# Substitutions in a nanobody modelled against a Microcystis serralysin-type protein

The starting design was a 125-residue nanobody (VHH) modelled against a peptidase M10 serralysin C-terminal domain-containing protein from Microcystis, possibly a single domain of that protein. All structures and binding outcomes below were computed by structure prediction, not measured.

Target sequence: MIGGTGNDTITGGAGDDKFTFNNRNEGIDTITDFLSSQGDKIAVSAAGFGGGLAAGVAITAAQFVLGTTALNASNRFIYNTITGGLFFDGDGTGTLAAIQIATLSSKPTLTASNILVLV

Starting nanobody: QVQLVETGGGLVQAGGSLRLSCAASGRTISDYDMAWFRQAPGTEREFVALITVFGQTKYADSVKGRFVISRDNDKNMAYLQMNSLKSEDTAIYYCGAVSLNEVGKRFLARGYDYWGQGTQVTVSS

Here is the predicted structure of the unmutated complex.
Amino acid sequence: MIGGTGNDTITGGAGDDKFTFNNRNEGIDTITDFLSSQGDKIAVSAAGFGGGLAAGVAITAAQFVLGTTALNASNRFIYNTITGGLFFDGDGTGTLAAIQIATLSSKPTLTASNILVLV
Amino acid sequence: QVQLVETGGGLVQAGGSLRLSCAASGRTISDYDMAWFRQAPGTEREFVALITVFGQTKYADSVKGRFVISRDNDKNMAYLQMNSLKSEDTAIYYCGAVSLNEVGKRFLARGYDYWGQGTQVTVSS
Repeated sequence: MIGGTGNDTITGGAGDDKFTFNNRNEGIDTITDFLSSQGDKIAVSAAGFGGGLAAGVAITAAQFVLGTTALNASNRFIYNTITGGLFFDGDGTGTLAAIQIATLSSKPTLTASNILVLV
Repeated sequence: QVQLVETGGGLVQAGGSLRLSCAASGRTISDYDMAWFRQAPGTEREFVALITVFGQTKYADSVKGRFVISRDNDKNMAYLQMNSLKSEDTAIYYCGAVSLNEVGKRFLARGYDYWGQGTQVTVSS
């Protein structure tokens, strides 16, 4: 599933879904039925996001944090379980602003394994 | 719409301890990340400690192992326990708050929307 630019609402439906983001600046999409237990993935472009993401693999646990903000220099994706907000931060605890890329409105459990980096 | 008032500052000997309190009103702090910053004369406010709505904590390197931040959402309070105080800890200490919905950097003063008026801590040698 690709939401494109702008703030879109995306419903993946049943089955293993891949919600693809080609650029960190595509606006904030709402995903209404993300089901990590069914193998749903967030997929991001290595080139479109930057931040040292390694193409072709899931992000590392060090690159993922649950909370409101990056807590160390390795964090790249921040997931707020209260709001469902998913954010990208290109330098972790550095000065670059975090950018919200999606809201997972069902507020599912999410781990680094749910976030894949594409070429 | 959140008002913050710091208390607990004062004069203390080096090696001593103080506990600062930050009383919030207007809104419950359960939806806010809370932090302490400090400012010595001629300097900018510098980060001291953060406690998030999730209970996660971070400290400036200069205070790690000596200071402990905490919160009590039921009493609408945040606290800073300061142990093993040094003369370089002398500053005005400010409590800051920012909504969990804001994405700004928590280690920078500009990341906070609400501030108290501060409380003076003076550490004599």

Numbering runs sequentially along each chain rather than following an antibody scheme. The nanobody sat mainly on target loops between L66 and L96. D33 in CDR1 contacted target T68, while F54, Q56 and K58 in CDR2 lay along target L66 to L71, with F54 also reaching N80 and I82. In CDR3, L100, V103, R106 and F107 rested on target I82, F87, T69 and T93, respectively, and K105 formed salt bridges with target D89 and D91.

Each mutant was compared with the parent sequence, the best design up to that point. Substitutions always refer to the nanobody.

## 1. K105R/F107N

Besides its salt bridges, K105 hydrogen-bonded to the target backbone at G92, G94 and L96, while F107 lay against T93. The mutant scored level with the parent sequence and was not adopted. R105 kept the G94 bond and packing on target T95 but lost the salt bridges, and N107 made no lasting contact. New contacts may have compensated: nanobody V103 reached target T68 and I78, and G104 bonded to the T68 backbone.

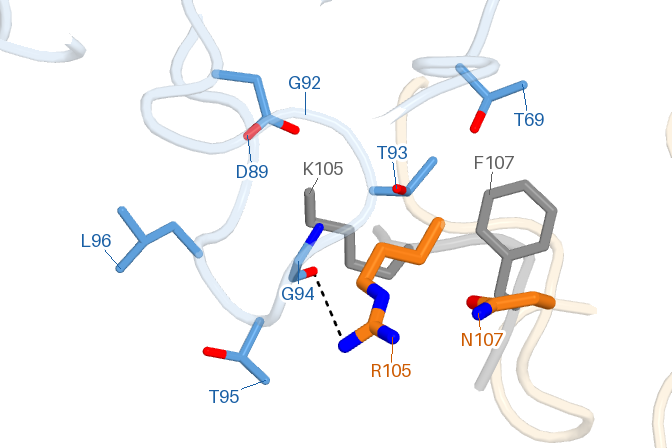
K105R/F107N near target T69, D89 and G92 to L96, with old side chains gray, new ones orange and target residues blue. These views use one predicted model apiece and draw its polar contacts as dashes; the text follows the consensus of the predictions, so the two can differ.

## 2. K58Q/V103P

K58 lay against target L71 and hydrogen-bonded to its backbone, and V103 rested on target F87. The pair was predicted to be tolerated, without gain, and the parent sequence was retained. Q58 and P103 reproduced these contacts. Position 58 therefore appeared to need a hydrogen-bond donor more than a charge, and proline supplied a compact nonpolar surface much like valine's.

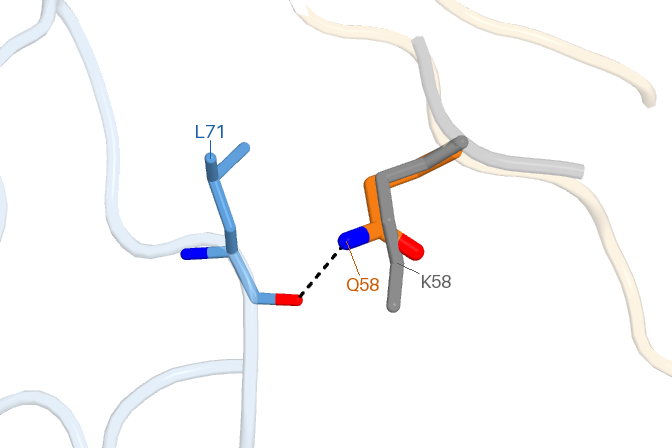
K58Q beside target L71.

## 3. N101A/R110A

These CDR3 residues only grazed the target, N101 at T83 and R110 at T95. The mutant scored above the parent sequence and replaced it. Neither alanine held a target contact, but nanobody V103 gained packing on target T68 and I78, and G104 formed a backbone-to-backbone hydrogen bond with T68. Trimming peripheral polar side chains may have helped CDR3 settle, although the same contacts had appeared in mutant 1 without a net gain.

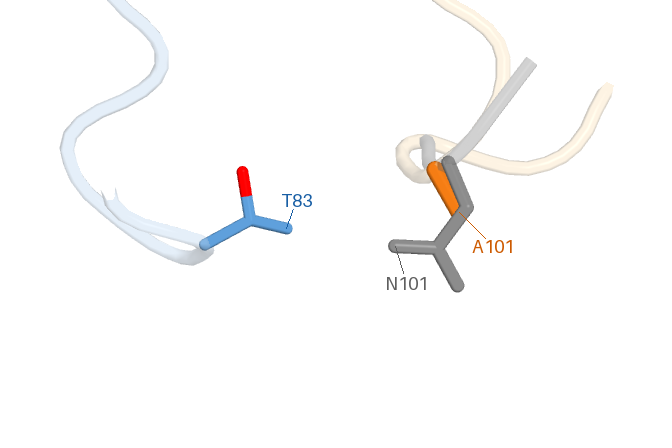
N101A beside target T83.

## 4. T52I/G104N

T52 in CDR2 lightly touched target T68 and T69, and the G104 backbone hydrogen-bonded to both. The mutant was inferior by the score and was discarded. I52 made only glancing contacts, N104 lost the backbone bonds, and nanobody V103 left target T68 and I78. A new bond from K58 to target N72 apparently did not compensate, though neither substitution could be blamed individually.

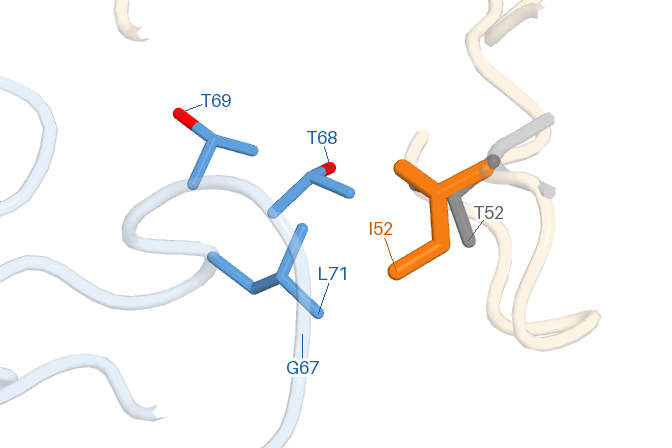
T52I among target G67, T68, T69 and L71.

## 5. T52R/K58A

T52 sat at the edge of target T68 and T69, and K58 engaged target L71. The combination was predicted to be severely damaging, and no reliable binding pose was obtained. Arginine may have been too large for position 52, while alanine could not supply the hydrogen bond that lysine and glutamine had both made at position 58.

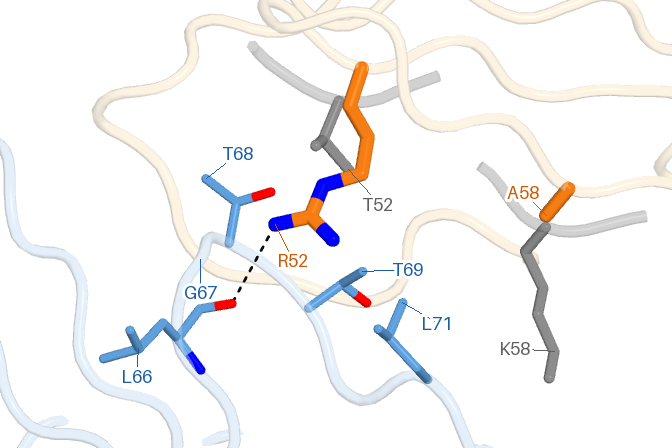
T52R/K58A near target L66 to T69 and L71.

## 6. G104L/L108S

G104 held target T68 and T69 through its backbone, whereas L108 had no persistent target contact. This mutant scored far below the parent sequence. The model could not place it with confidence, leaving no contacts to explain the loss. Either substitution might have altered the shape of CDR3.

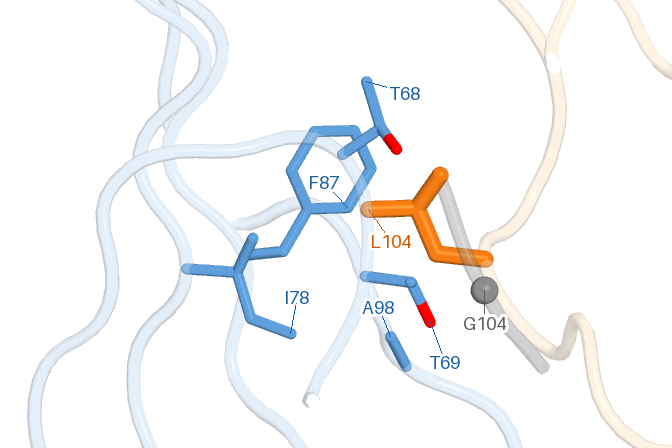
G104L near target T68, T69, I78, F87 and A98.

## 7. V53L/R106G

V53 brushed target T68 and I82, and R106 lay across target T69. The pair was computed to be strongly unfavorable, and its docking was uncertain. Glycine removed the side chain covering T69 and probably loosened CDR3, while the longer leucine may have crowded CDR2.

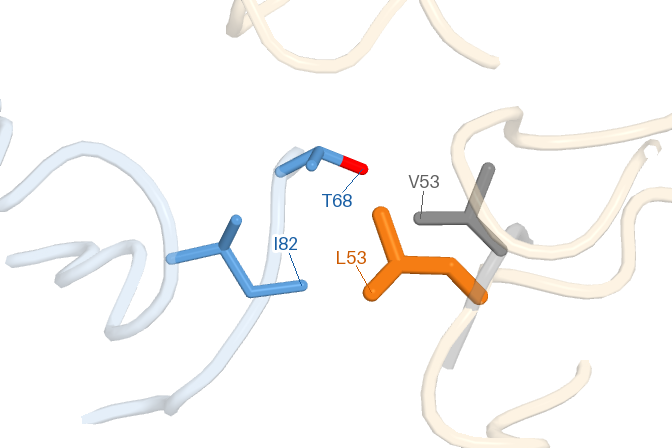
V53L beside target T68 and I82.

## 8. F54W/L100Q

F54 covered target G67, T68 and I82, and L100 shared I82 while making a backbone hydrogen bond with target N80. The mutant was markedly inferior by the score. W54 and Q100 nevertheless kept the same partners, and only the packing of nanobody K105 on target G94 disappeared, so the contacts did not explain the drop. A larger ring and a polar amide may have suited nonpolar I82 less well.

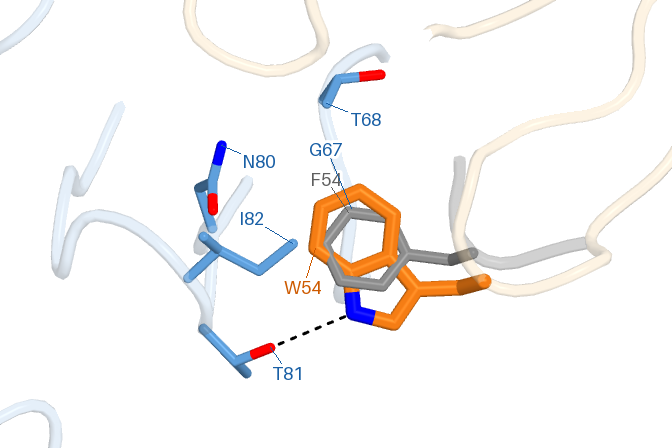
F54W near target G67, T68 and N80 to I82.

## 9. K105T/R106Y

K105 reached target D89, D91 and the adjoining loop backbone, and R106 rested on target T69. The substitutions were predicted to be highly damaging, and no dependable pose emerged. Threonine is uncharged and probably too short to reach into that acidic loop, which arginine had still partly engaged. The effect of tyrosine could not be separated.

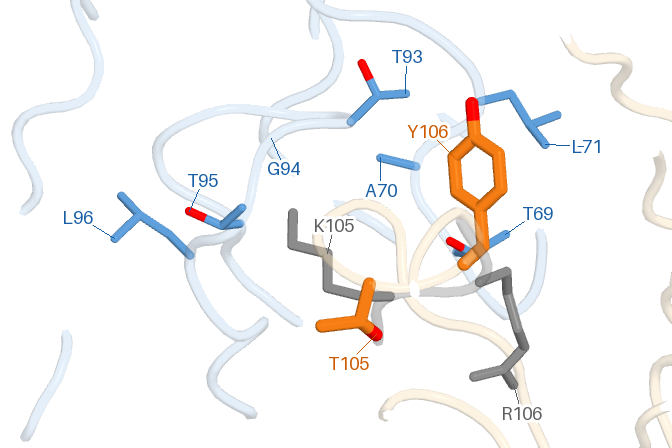
K105T/R106Y, overlaid on the parent's pose, near target T69 to L71 and T93 to L96.

## 10. Q56W/G104N

Q56 hydrogen-bonded to the backbone of target L66 and lay against L71, while G104 bonded to target T68 and T69. The mutant fell far below the parent sequence in score and could not be positioned reliably. G104N had been compatible with a pose in mutant 4, which suggested that the bulky tryptophan, replacing a slender amide, added to the damage.

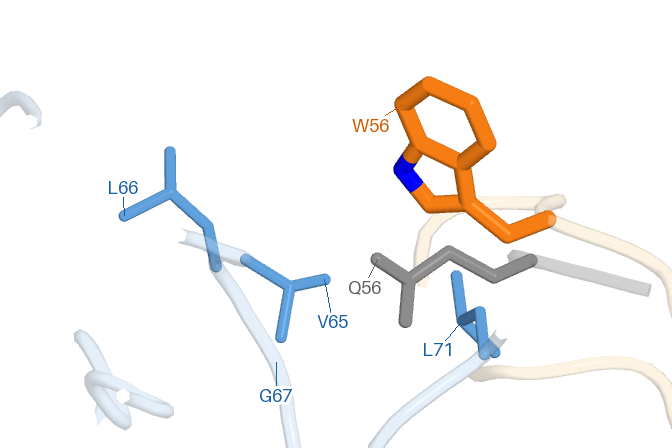
Q56W near target V65, L66, G67 and L71.

## 11. D33S/F107H

D33 hydrogen-bonded to and packed against target T68, and F107 touched target T93. The result was computed to be very unfavorable, with no trustworthy pose. Mutant 1 had accommodated a polar residue at position 107, so the shorter, neutral serine was the likelier cause, although it was not tested alone.

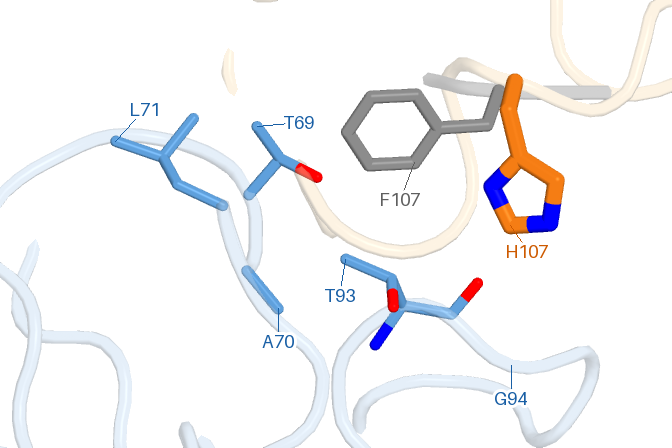
F107H, overlaid on the parent's pose, near target T69 to L71, T93 and G94.

## 12. K58Y/E102K

K58 donated a hydrogen bond to the target L71 backbone, and E102 in CDR3 skimmed target T68. The mutant scored below the parent sequence. Y58 still leaned on L71 but lost the bond, and K102 remained peripheral. Nanobody Q56 lost target L66 and L71, and F54 lost T68. The ring may have displaced CDR2, outweighing new CDR3 contacts with target T69 and L71.

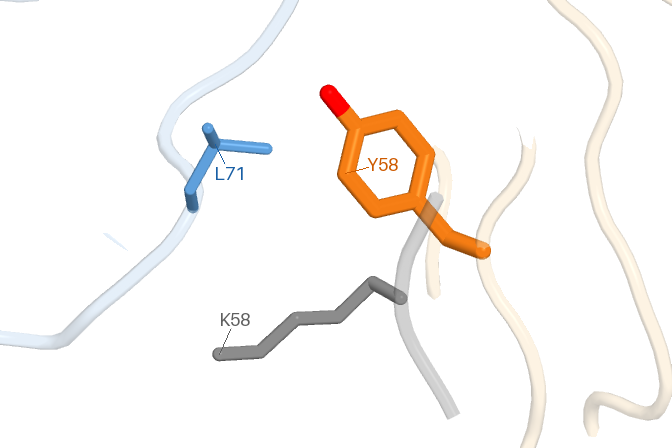
K58Y beside target L71.

## 13. D33N/L100K

D33 bonded to target T68, while L100 contacted target N80 and I82. The mutant was far inferior by the score, and its placement was unresolved. Lysine would have brought a charge next to nonpolar I82, and asparagine removed a carboxylate that may be the better acceptor for the T68 hydroxyl. Both ideas agreed with the earlier substitutions at these positions.

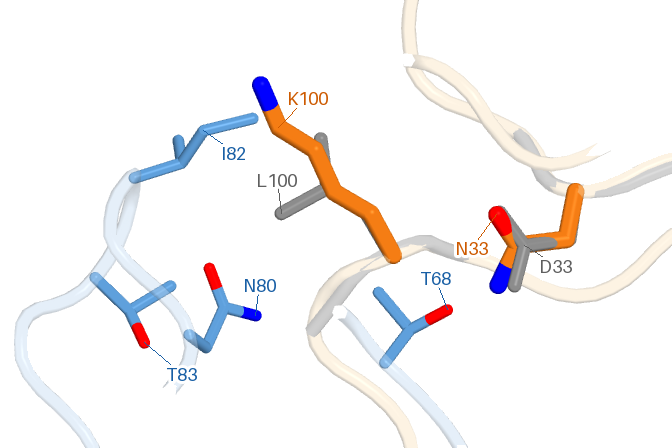
D33N/L100K, overlaid on the parent's pose, near target T68, N80, I82 and T83.

## 14. G104D/R106N

G104 and R106 both contacted target T69, and G104 also bonded to T68. The pair was predicted to be heavily damaging and gave no credible pose. The substitutions made CDR3 more negative near the target's acidic D89 and D91, which may have been repulsive. Asparagine also offered less side chain to lay across T69.

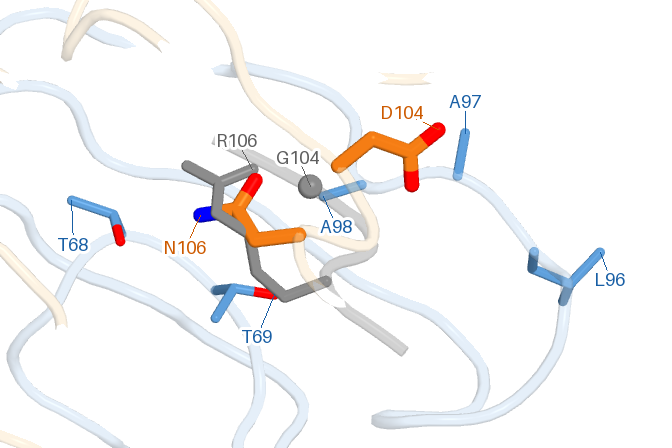
G104D/R106N near target T68, T69 and L96 to A98.

## 15. V103F/K105T

V103 nestled among target T68, I78 and F87, and K105 engaged the loop from target D89 to L96. This mutant scored well below the parent sequence, a large drop that left its pose undetermined. Threonine again removed the long cationic side chain, and phenylalanine may have overfilled a site that had accepted valine and proline.

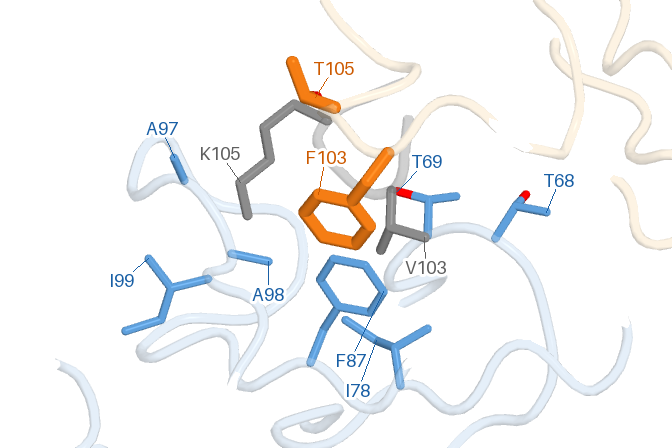
V103F/K105T near target T68, T69, I78, F87 and A97 to I99.

## 16. G104R/L108A

G104 made backbone hydrogen bonds with target T68 and T69, and L108 had no steady partner on the target. The combination was predicted to be advantageous and became the parent sequence. R104 kept the T69 bond but not the T68 bond, and A108 stayed out of contact. Nanobody V103 exchanged target T68 and I78 for packing on A98 and a backbone bond with T69, while K58 gained a bond to target N72.

Glycine was thus not essential at position 104. Arginine may have suited the nearby acidic loop better than asparagine, leucine or aspartate, but it formed no salt bridge, and L108A could also have been responsible.

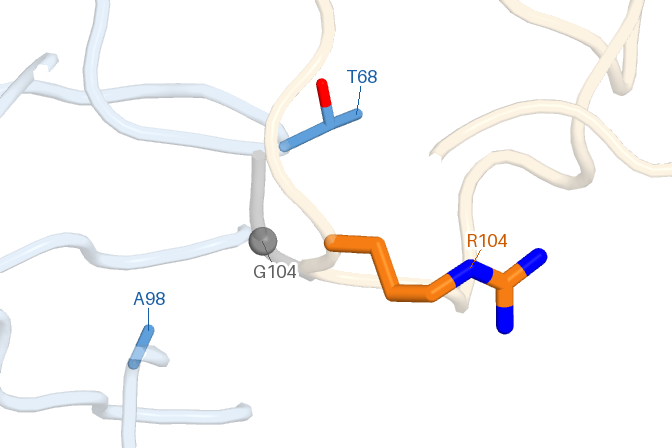
G104R near target T68 and A98.

## 17. V103Y/F107I

V103 rested on target F87 and A98 and made a backbone bond with T69, while F107 now spanned target L71 and T93. The mutant was computed to be strongly unfavorable and was rejected. Y103 touched more of the target, adding T68 and I78, but both it and R104 lost their T69 bonds. I107 kept only T93, and nanobody K58 lost target N72. The large ring probably pushed CDR3 out of register, consistent with the V103F mutant.

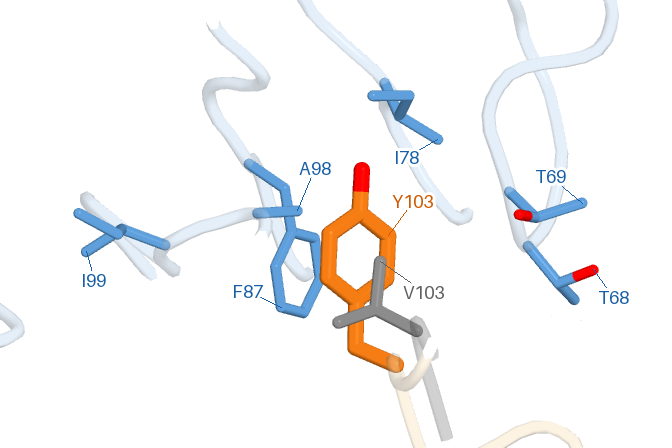
V103Y near target T68, T69, I78, F87, A98 and I99.

## Final design and target preferences

The best design was mutant 16, carrying N101A/G104R/L108A/R110A. It scored far above the starting design, and its interface was predicted with moderate confidence.

Final nanobody: QVQLVETGGGLVQAGGSLRLSCAASGRTISDYDMAWFRQAPGTEREFVALITVFGQTKYADSVKGRFVISRDNDKNMAYLQMNSLKSEDTAIYYCGAVSLAEVRKRFAAAGYDYWGQGTQVTVSS

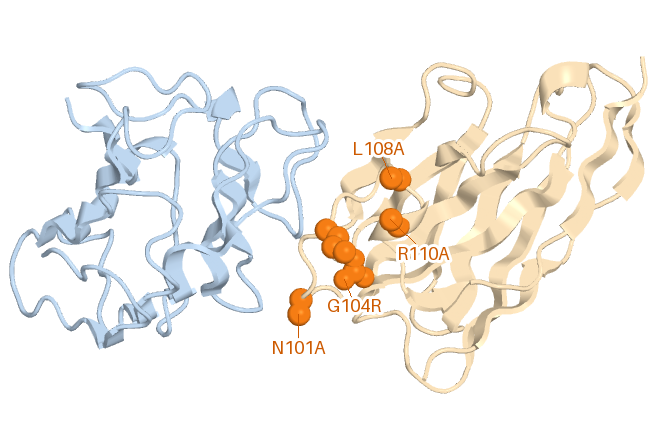
The final complex, with the target pale blue, the nanobody pale orange and side chains that differ from the start as orange spheres.

The predictions favored a binder that hydrogen-bonded along the target's L66 to N72 stretch. This meant aspartate at nanobody position 33 for target T68, glutamine at 56 for the L66 backbone, and a flexible donor such as lysine or glutamine at 58 for the L71 backbone. The CDR3 backbone at 103 and 104, together with R106, engaged target T69.

Nonpolar contacts were best served by F54 and L100 on target I82, a compact valine or proline at 103 on F87, and F107 on L71 and T93, though asparagine was tolerated at 107 in one pairing. The acidic loop at target D89 and D91 favored a long cationic residue at 105, with lysine making the fuller contacts. Gains came with alanine at the peripheral positions 101, 108 and 110 and arginine at 104.

The predictions disfavored mutants with aromatics at 56, 58 or 103, larger residues at 52 to 54, polar residues at 100, threonine at 105, asparagine, leucine or aspartate at 104, or replacement of D33 or R106. Because every substitution was tested in a pair, these preferences for single positions remain inferences.